The binder covers a mostly helical surface of a transposase family protein from Actinomycetes, where leucines and aromatic rings form a hydrophobic patch bordered by arginines and a lysine. The structures here, and every judgment about binding, are computed rather than measured.

Target sequence: MRRNESQAVAGELFGCSQSTVSRVTRRLRPLLRQATAEFAGEIRGQAKRSAVIVDGFLAPTGERTGVAGMFSGKRRQVGFNIQAVADLTGRLVDTGLPVPGARHDSKALAESGIADRWASHLRPGGPGMLADLGYLGTAAITGVRKPPGRQLTDVHRACNTAINRLRAAVERCISHLTSWKVLDTGWRGRLNDFPEVLRTVTGLEIYRTWG

Starting minibinder, 94 residues: EKRRKKLKKKLEEIKEDLKAVAEEDGDVDMDEFDEQFEAGVEEVKEGSDGEGDDIDDLFFSSLIVLDGFLDVLSPEAQKKVVKEFIKTFVKNAK

Co-folded model of the target and the binder:
């Protein structure tokens, strides 16, 4: 069962032989990347007209000997922190580069490249990027943390409620992404190959939502 | 059983959509393609027996269909067929 961990696991996840997975994937990966990238760019351009929502999720990888920083204390699991961006109705518009799972969401926002790509939404006067309190210290629009030993004011409580109501939509986009076994039950291939897999799944999900 | 029948129906729809675009190219040996497709589908069935109709399973199974068409197409037609693949896969993944 564990002869070639990366290829055997990939074949098992996609329900066909290891040699078939390797042949088909190697031939088709560049074509699919090219075909999905143009549409995804168009959708991102359209989505920049309105506010967006960002949230993170963990894409499990299993234990990897000699690789530091992959364990997420928050999620209590080994994997990649994936930053996902959705419109206000919960439709996927972007994902960032995978970041080691130990990275906090506030750091992962920058390290994934999402902060740069969505800089217009992180500037004063821009359309805005909504996020949970794990993004405090970024320019994203978050609620207010309860002060120690005190209650939130009525205004802050109302703001937190409104933000959380809008943010709930991002869970739909994450649910669609994690319907893929490779993002839900775990990536067992080489870590260096995962960014392309994520990019392909992202492009296909954008097509499924917007196309 | 019902899930397997649904997967097979989705793969046939993907195959027919790609076949229609490929036939516009004019020089396609569709009998050779059909033989390669059936061989690939049998290999997938052996590896996926008893599995559900998850989106991963549809994706990889439909990649076998796409791979079969690419062998018989011009480079220009390949681009058209890949774009159609994205559309028809997404339609059938719902």

The binder's helices 3 and 4 make most of the contacts. Each new design is built from, and compared with, the working design, meaning the best so far.

## Design 1

What does D54S+D56E+I86L do to the starting binder?

Predicted binding is reduced. Originally, the binder's loop residue Asp54 pairs with target Lys181, Asp56 in helix 3 hydrogen-bonds to the target backbone at Lys181 and Val182, and Ile86 in helix 4 rests on target Thr36, Leu204 and Tyr207. Losing one carboxylate and lengthening another may spoil the polar contacts, but the variant has no reliable placement to confirm this.

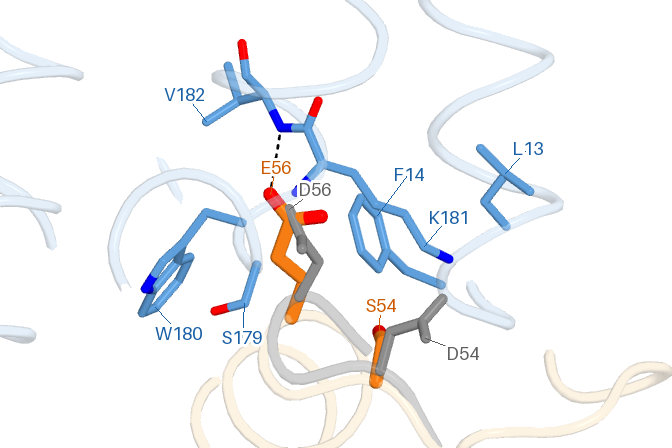
D54S and D56E near target Trp180, Lys181 and Val182, with old side chains gray, new ones orange and target residues blue. Only one of the repeated predictions is pictured each time, with dashes for its possible hydrogen bonds; some don't hold up in repeat predictions, and the text doesn't count them.

## Design 2

How does I86L fare alone?

It is expected to hurt badly, and the model cannot settle on a complex. Leucine is as large as isoleucine but branches farther from the backbone, so shape may matter against target Thr36, Leu204 and Tyr207 in this version of the binder.

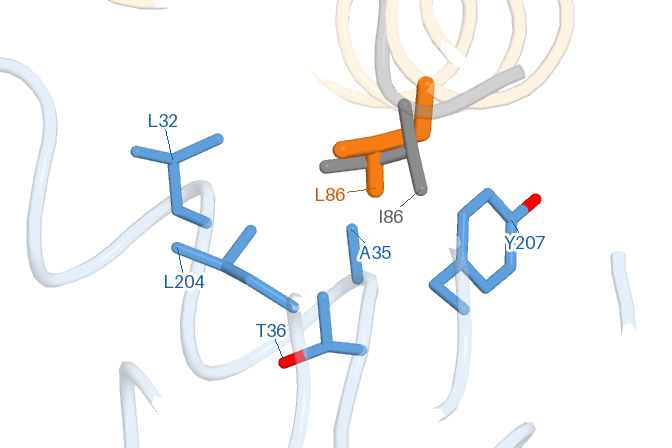
I86L among target Thr36, Leu204 and Tyr207.

## Design 3

What follows from D67S+K94A?

The binder is less likely to bind, by the model, and its position becomes uncertain. Asp67 in helix 3 forms salt bridges with target Arg23 and Arg27, whereas the terminal Lys94 only grazes target Arg208. The lost acid is the likelier cause, though neither substitution is tested alone.

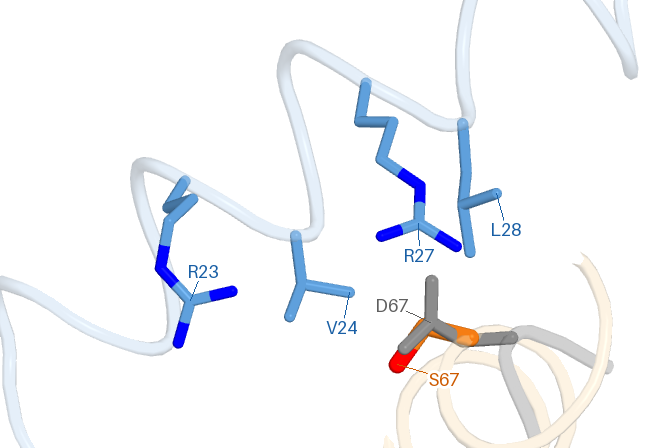
D67S beside target Arg23 and Arg27.

## Design 4

Does L70S+F89R+V90A help or hurt?

It is predicted to weaken binding greatly, leaving no dependable complex. In the working design, Leu70 meets target Leu28, Phe89 meets target Trp180 and Leu204, and Val90 meets target Tyr207 and Arg208. Smaller or charged replacements probably cover this largely nonpolar surface poorly.

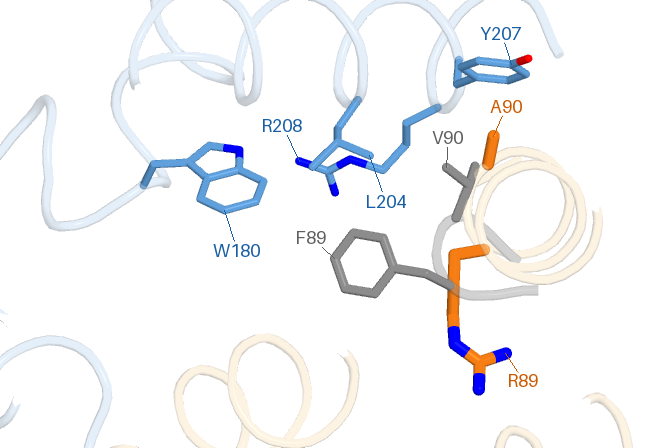
F89R and V90A, overlaid on the earlier pose, near target Trp180, Leu204 and Tyr207.

## Design 5

What is the effect of E43G+V44S+F89Q?

The modelled interaction gets much weaker, with no trustworthy arrangement. In helix 2, Glu43 hydrogen-bonds to target Thr20, and Val44 skims target Gly15 and Cys16. Glycine gives up that side-chain bond and may loosen the helix, while glutamine removes the ring lying against target Trp180. Any of these could contribute.

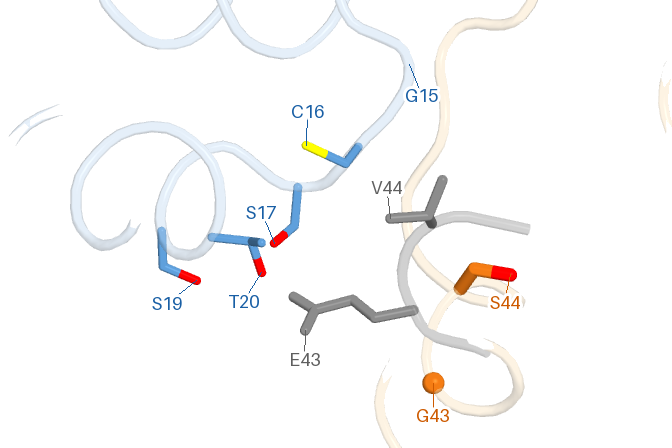
E43G and V44S, overlaid on the earlier pose, near target Gly15, Cys16 and Thr20.

## Design 6

How does helix 3 respond to D56S+L66F+D67S?

Predicted binding is sharply reduced, and the binder cannot be placed with confidence. Serines replace the acids that engage the target's Lys181 backbone and its Arg23 and Arg27, while a bulkier ring replaces Leu66 against target Leu28. Lost polar contacts and crowding are both plausible.

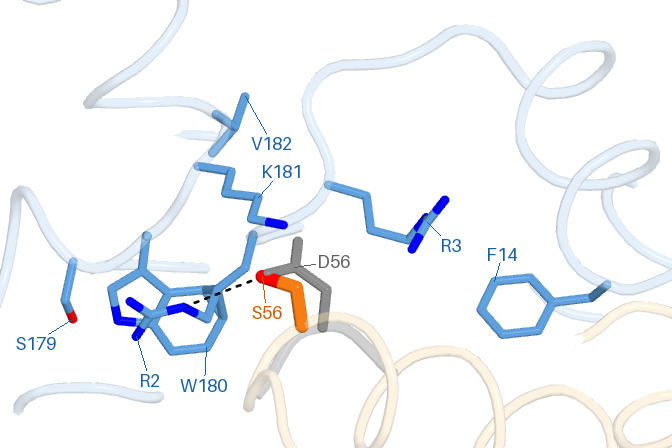
D56S near target Phe14, Trp180, Lys181 and Val182.

## Design 7

What happens with G47Y in helix 2?

Predicted binding is greatly improved, and this becomes the working design. Gly47 hardly reaches target Gly15 and Cys16, but Tyr47 lies against target Val21. The ring probably buries more nonpolar surface, and replacing glycine may steady the helix. Contacts also shift elsewhere: binder Lys83 gains a salt bridge to target Glu38, while binder Asp56 and Phe60 leave target Phe14.

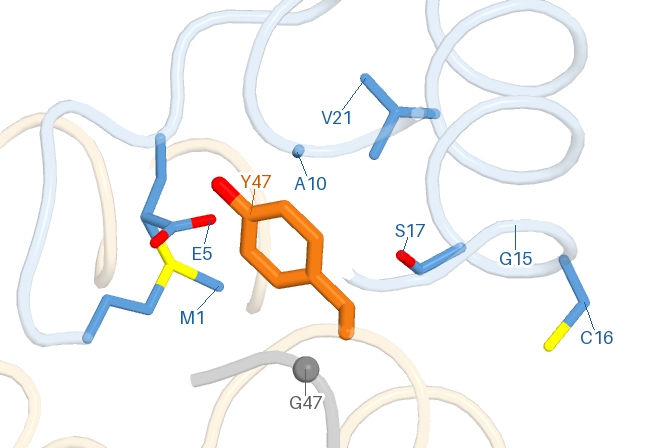
G47Y near target Gly15, Cys16 and Val21.

## Design 8

With Tyr47 in place, what does D71E+I86T+K87Y do?

The modelled interaction gets weaker. Glu71 preserves the salt bridge to target Arg27, and Tyr87 touches target Tyr207 as lysine does. Thr86 keeps target Leu204 and Tyr207 but loses Thr36, so a smaller, more polar side chain may suit this spot less well, although its effect is not isolated.

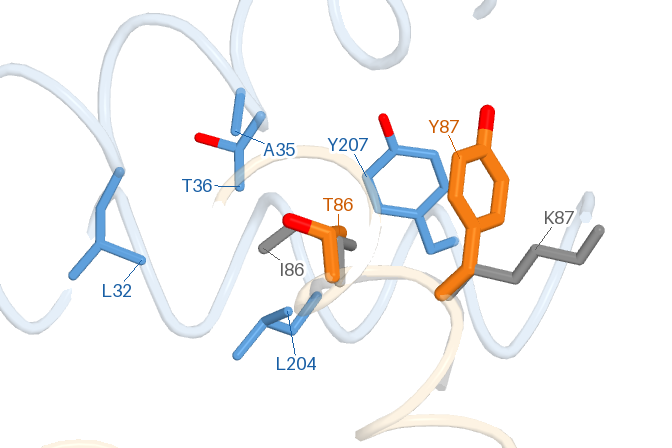
I86T and K87Y near target Thr36, Leu204 and Tyr207.

## Design 9

What comes of I55E+D56P, early in helix 3?

The pair is expected to hurt severely. Ile55 and Asp56 both lean on target Trp180, but neither replacement holds a consistent contact. The binder shifts, and its Asp54 parts from target Lys181. Glutamate is a poor substitute for nonpolar packing, and proline cannot reproduce aspartate's hydrogen bonds, which may explain the loss.

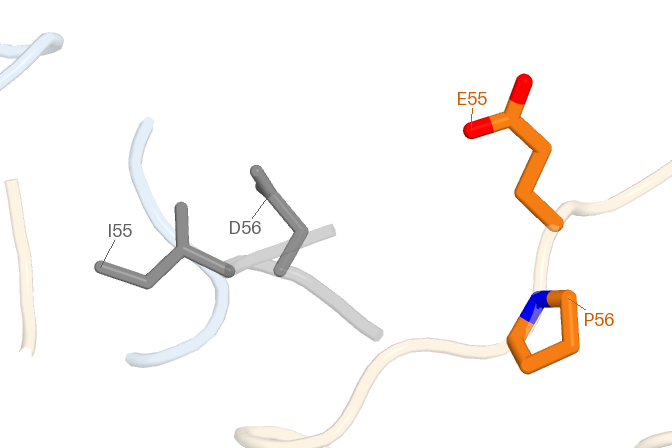
I55E and D56P, with the old binder overlaid on the new pose and no target residue close enough to draw.

## Design 10

How does D67F+L70E+F89Y compare with the working design?

By the model, it is far less likely to bind, and no clear pose emerges. Phe67 cannot form salt bridges with target Arg23 and Arg27, Glu70 brings charge where leucine covers target Leu28 and Leu31, and Tyr89 adds a hydroxyl to the ring that meets target Trp180. Each is a possible mismatch.

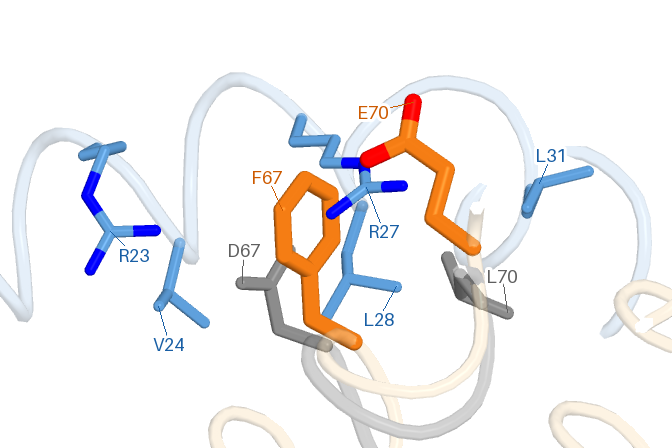
D67F and L70E, overlaid on the earlier pose, near target Arg23, Arg27, Leu28 and Leu31.

## Design 11

What does D56I do by itself?

It is predicted to weaken binding drastically, and the binder's placement becomes unreliable. An isoleucine side chain cannot hydrogen-bond to the target backbone at Lys181 and Val182. This single substitution suggests that Asp56 is a polar anchor for which hydrophobic bulk is no substitute.

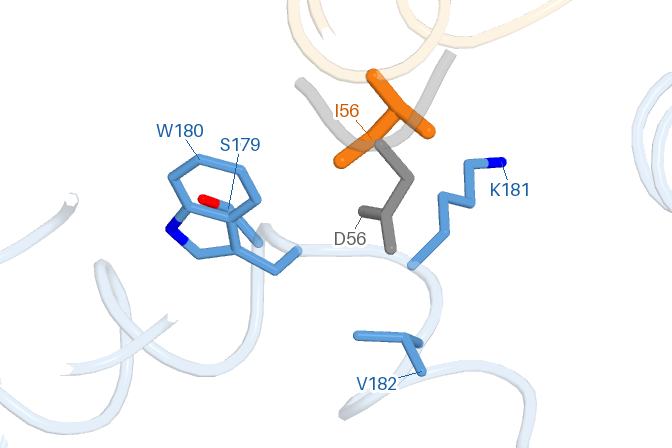
D56I beside target Trp180, Lys181 and Val182.

## Design 12

And what of D56S+L70I?

Predicted binding is again much reduced. Ile70 retains leucine's contacts with target Leu28 and Leu31. Ser56 still touches target Trp180 and Lys181 but lacks the hydrogen bonds to the backbone. That fits a need for aspartate, though Ile70 or the lost pairing of binder Lys83 with target Glu38 may contribute.

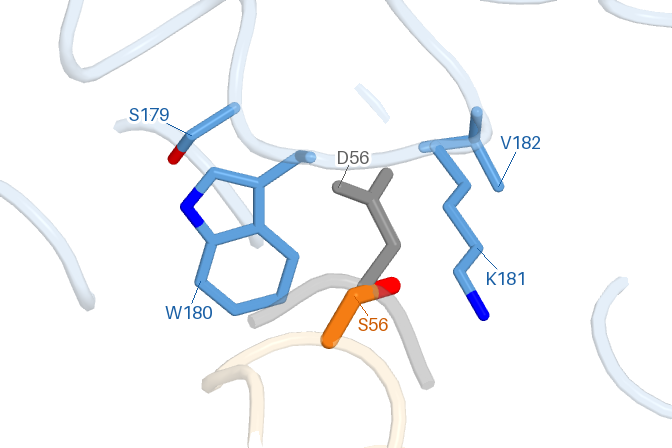
D56S beside target Trp180, Lys181 and Val182.

## Design 13

Does I55V, a difference of one carbon, change anything?

Yes, the modelled interaction gets weaker. Val55 still meets target Trp180, so the local contacts do not readily explain the result. Farther away, binder Val82 loses target Leu32 and binder Lys83 loses target Glu38, perhaps reflecting a subtle change in seating.

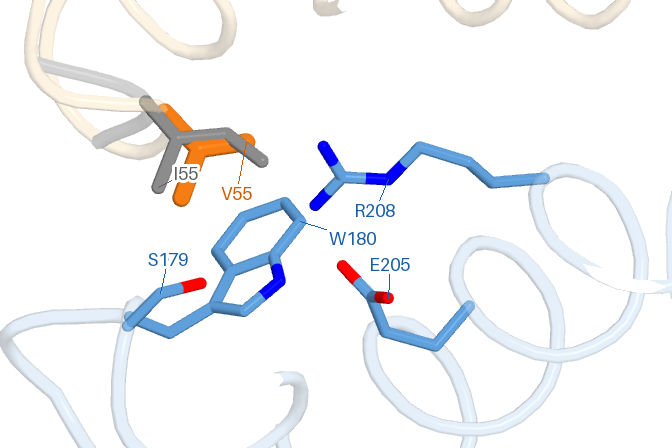
I55V near target Ser179, Trp180 and Arg208.

## Design 14

What is the outcome of D54E+K87L?

The model makes it much less likely to bind and finds no convincing complex. Asp54 pairs with target Lys181, and Lys87 lies on target Tyr207. Glutamate keeps the charge and leucine could pack against a ring, so these contacts leave the size of the loss unexplained.

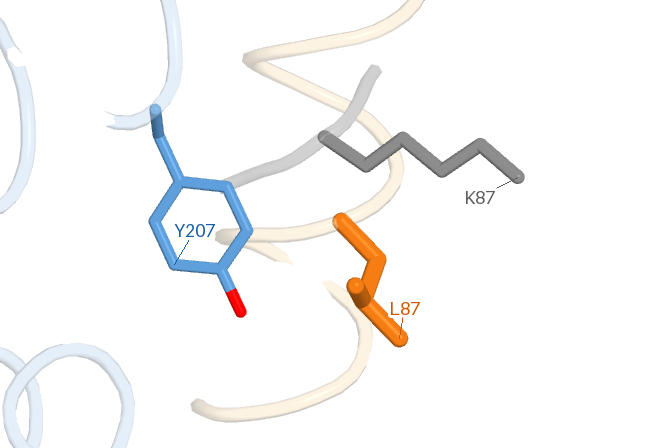
K87L beside target Tyr207.

## Design 15

How do the charge reversals D57K+K83E turn out?

They are expected to hurt a great deal, and the pose becomes doubtful. Lys83 pairs with target Glu38, which glutamate would repel. Asp57 has no stable partner in the working design, but it pairs with target Lys181 in the starting one, so lysine there might also be repelled.

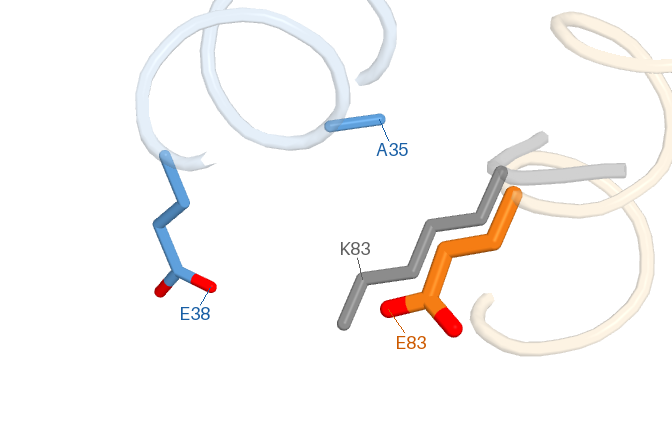
K83E near target Ala35 and Glu38.

## Design 16

What does K79L+I86L do in helix 4?

Predicted binding is improved, and both substitutions join the working design. Lys79 only brushes target Leu31 and Gln34, whereas Leu79 settles against both. Leu86 keeps target Thr36 and Leu204 and trades Tyr207 for Ala35. Since I86L alone fares badly in the starting binder, Leu79 may supply the gain, or Leu79 and Tyr47 may change how Leu86 fits.

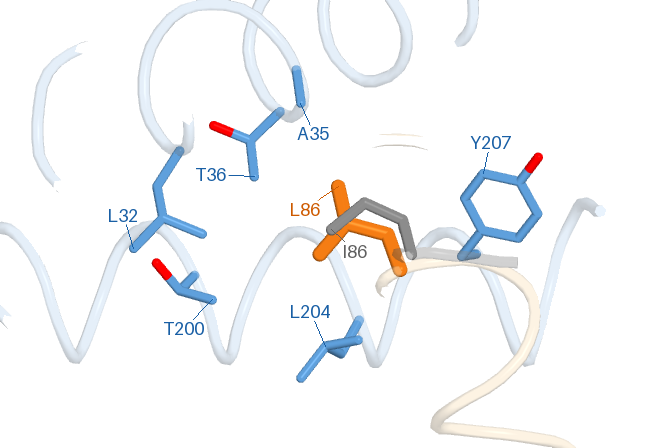
I86L among target Ala35, Thr36, Leu204 and Tyr207.

## Design 17

What results from Q78R+V90G+K94R?

The combination is predicted to strengthen binding and is kept. Lys94 has no lasting contact, but Arg94 lies against target Arg208 and hydrogen-bonds to the backbone there and at Gly211. Arg78 retains glutamine's contact with target Leu31, while Gly90 gives up most of valine's packing on target Leu204 and Arg208. The new hydrogen bonds may outweigh that loss, but the substitutions are not tested separately.

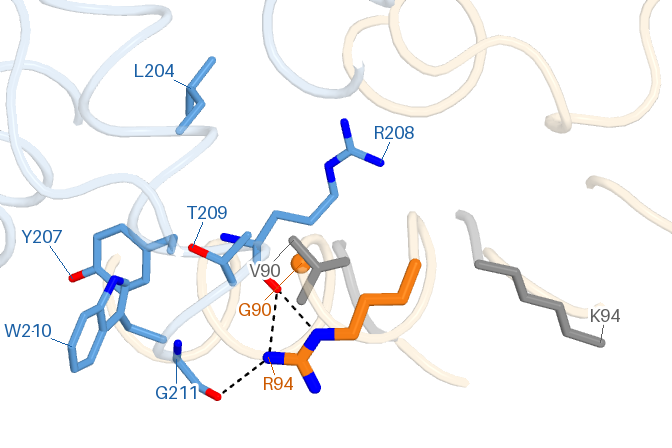
V90G and K94R near target Tyr207, Arg208 and Gly211.

## What this target wants

Design 17 is the best overall. It carries G47Y+Q78R+K79L+I86L+V90G+K94R, its interface is confidently modelled, and its predicted binding is greatly improved over the start.

Final sequence: EKRRKKLKKKLEEIKEDLKAVAEEDGDVDMDEFDEQFEAGVEEVKEYSDGEGDDIDDLFFSSLIVLDGFLDVLSPEARLKVVKEFLKTFGKNAR

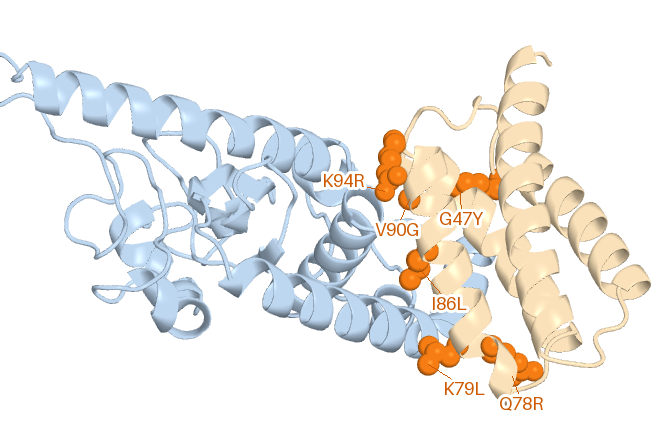
The final complex, with the target pale blue, the binder pale orange and side chains that differ from the start as orange spheres.

The predictions favor a hydrophobic center. The binder's Ile55, Phe59 and Phe89 meet target Trp180, while its Leu63, Leu66, Leu70, Leu79, Val82 and Leu86 cover target Leu28, Leu31 and Leu32. Tyrosine at binder position 47, reaching target Val21, is the clearest single gain.

Around that center, they favor matched polar groups: binder Asp56 against the target backbone at Lys181, an acid at 54 for that lysine's charge, acids at 67 and 71 for target Arg23 and Arg27, lysine at 83 for target Glu38, and arginine at 94 for the target's C-terminal backbone. Of these, only position 56 is tested alone.

The predictions disfavor replacing Asp56, shortening Ile55, and combinations that remove matched charges or make the hydrophobic center polar. Even a conservative substitution such as I86L is best judged in the sequence that will carry it.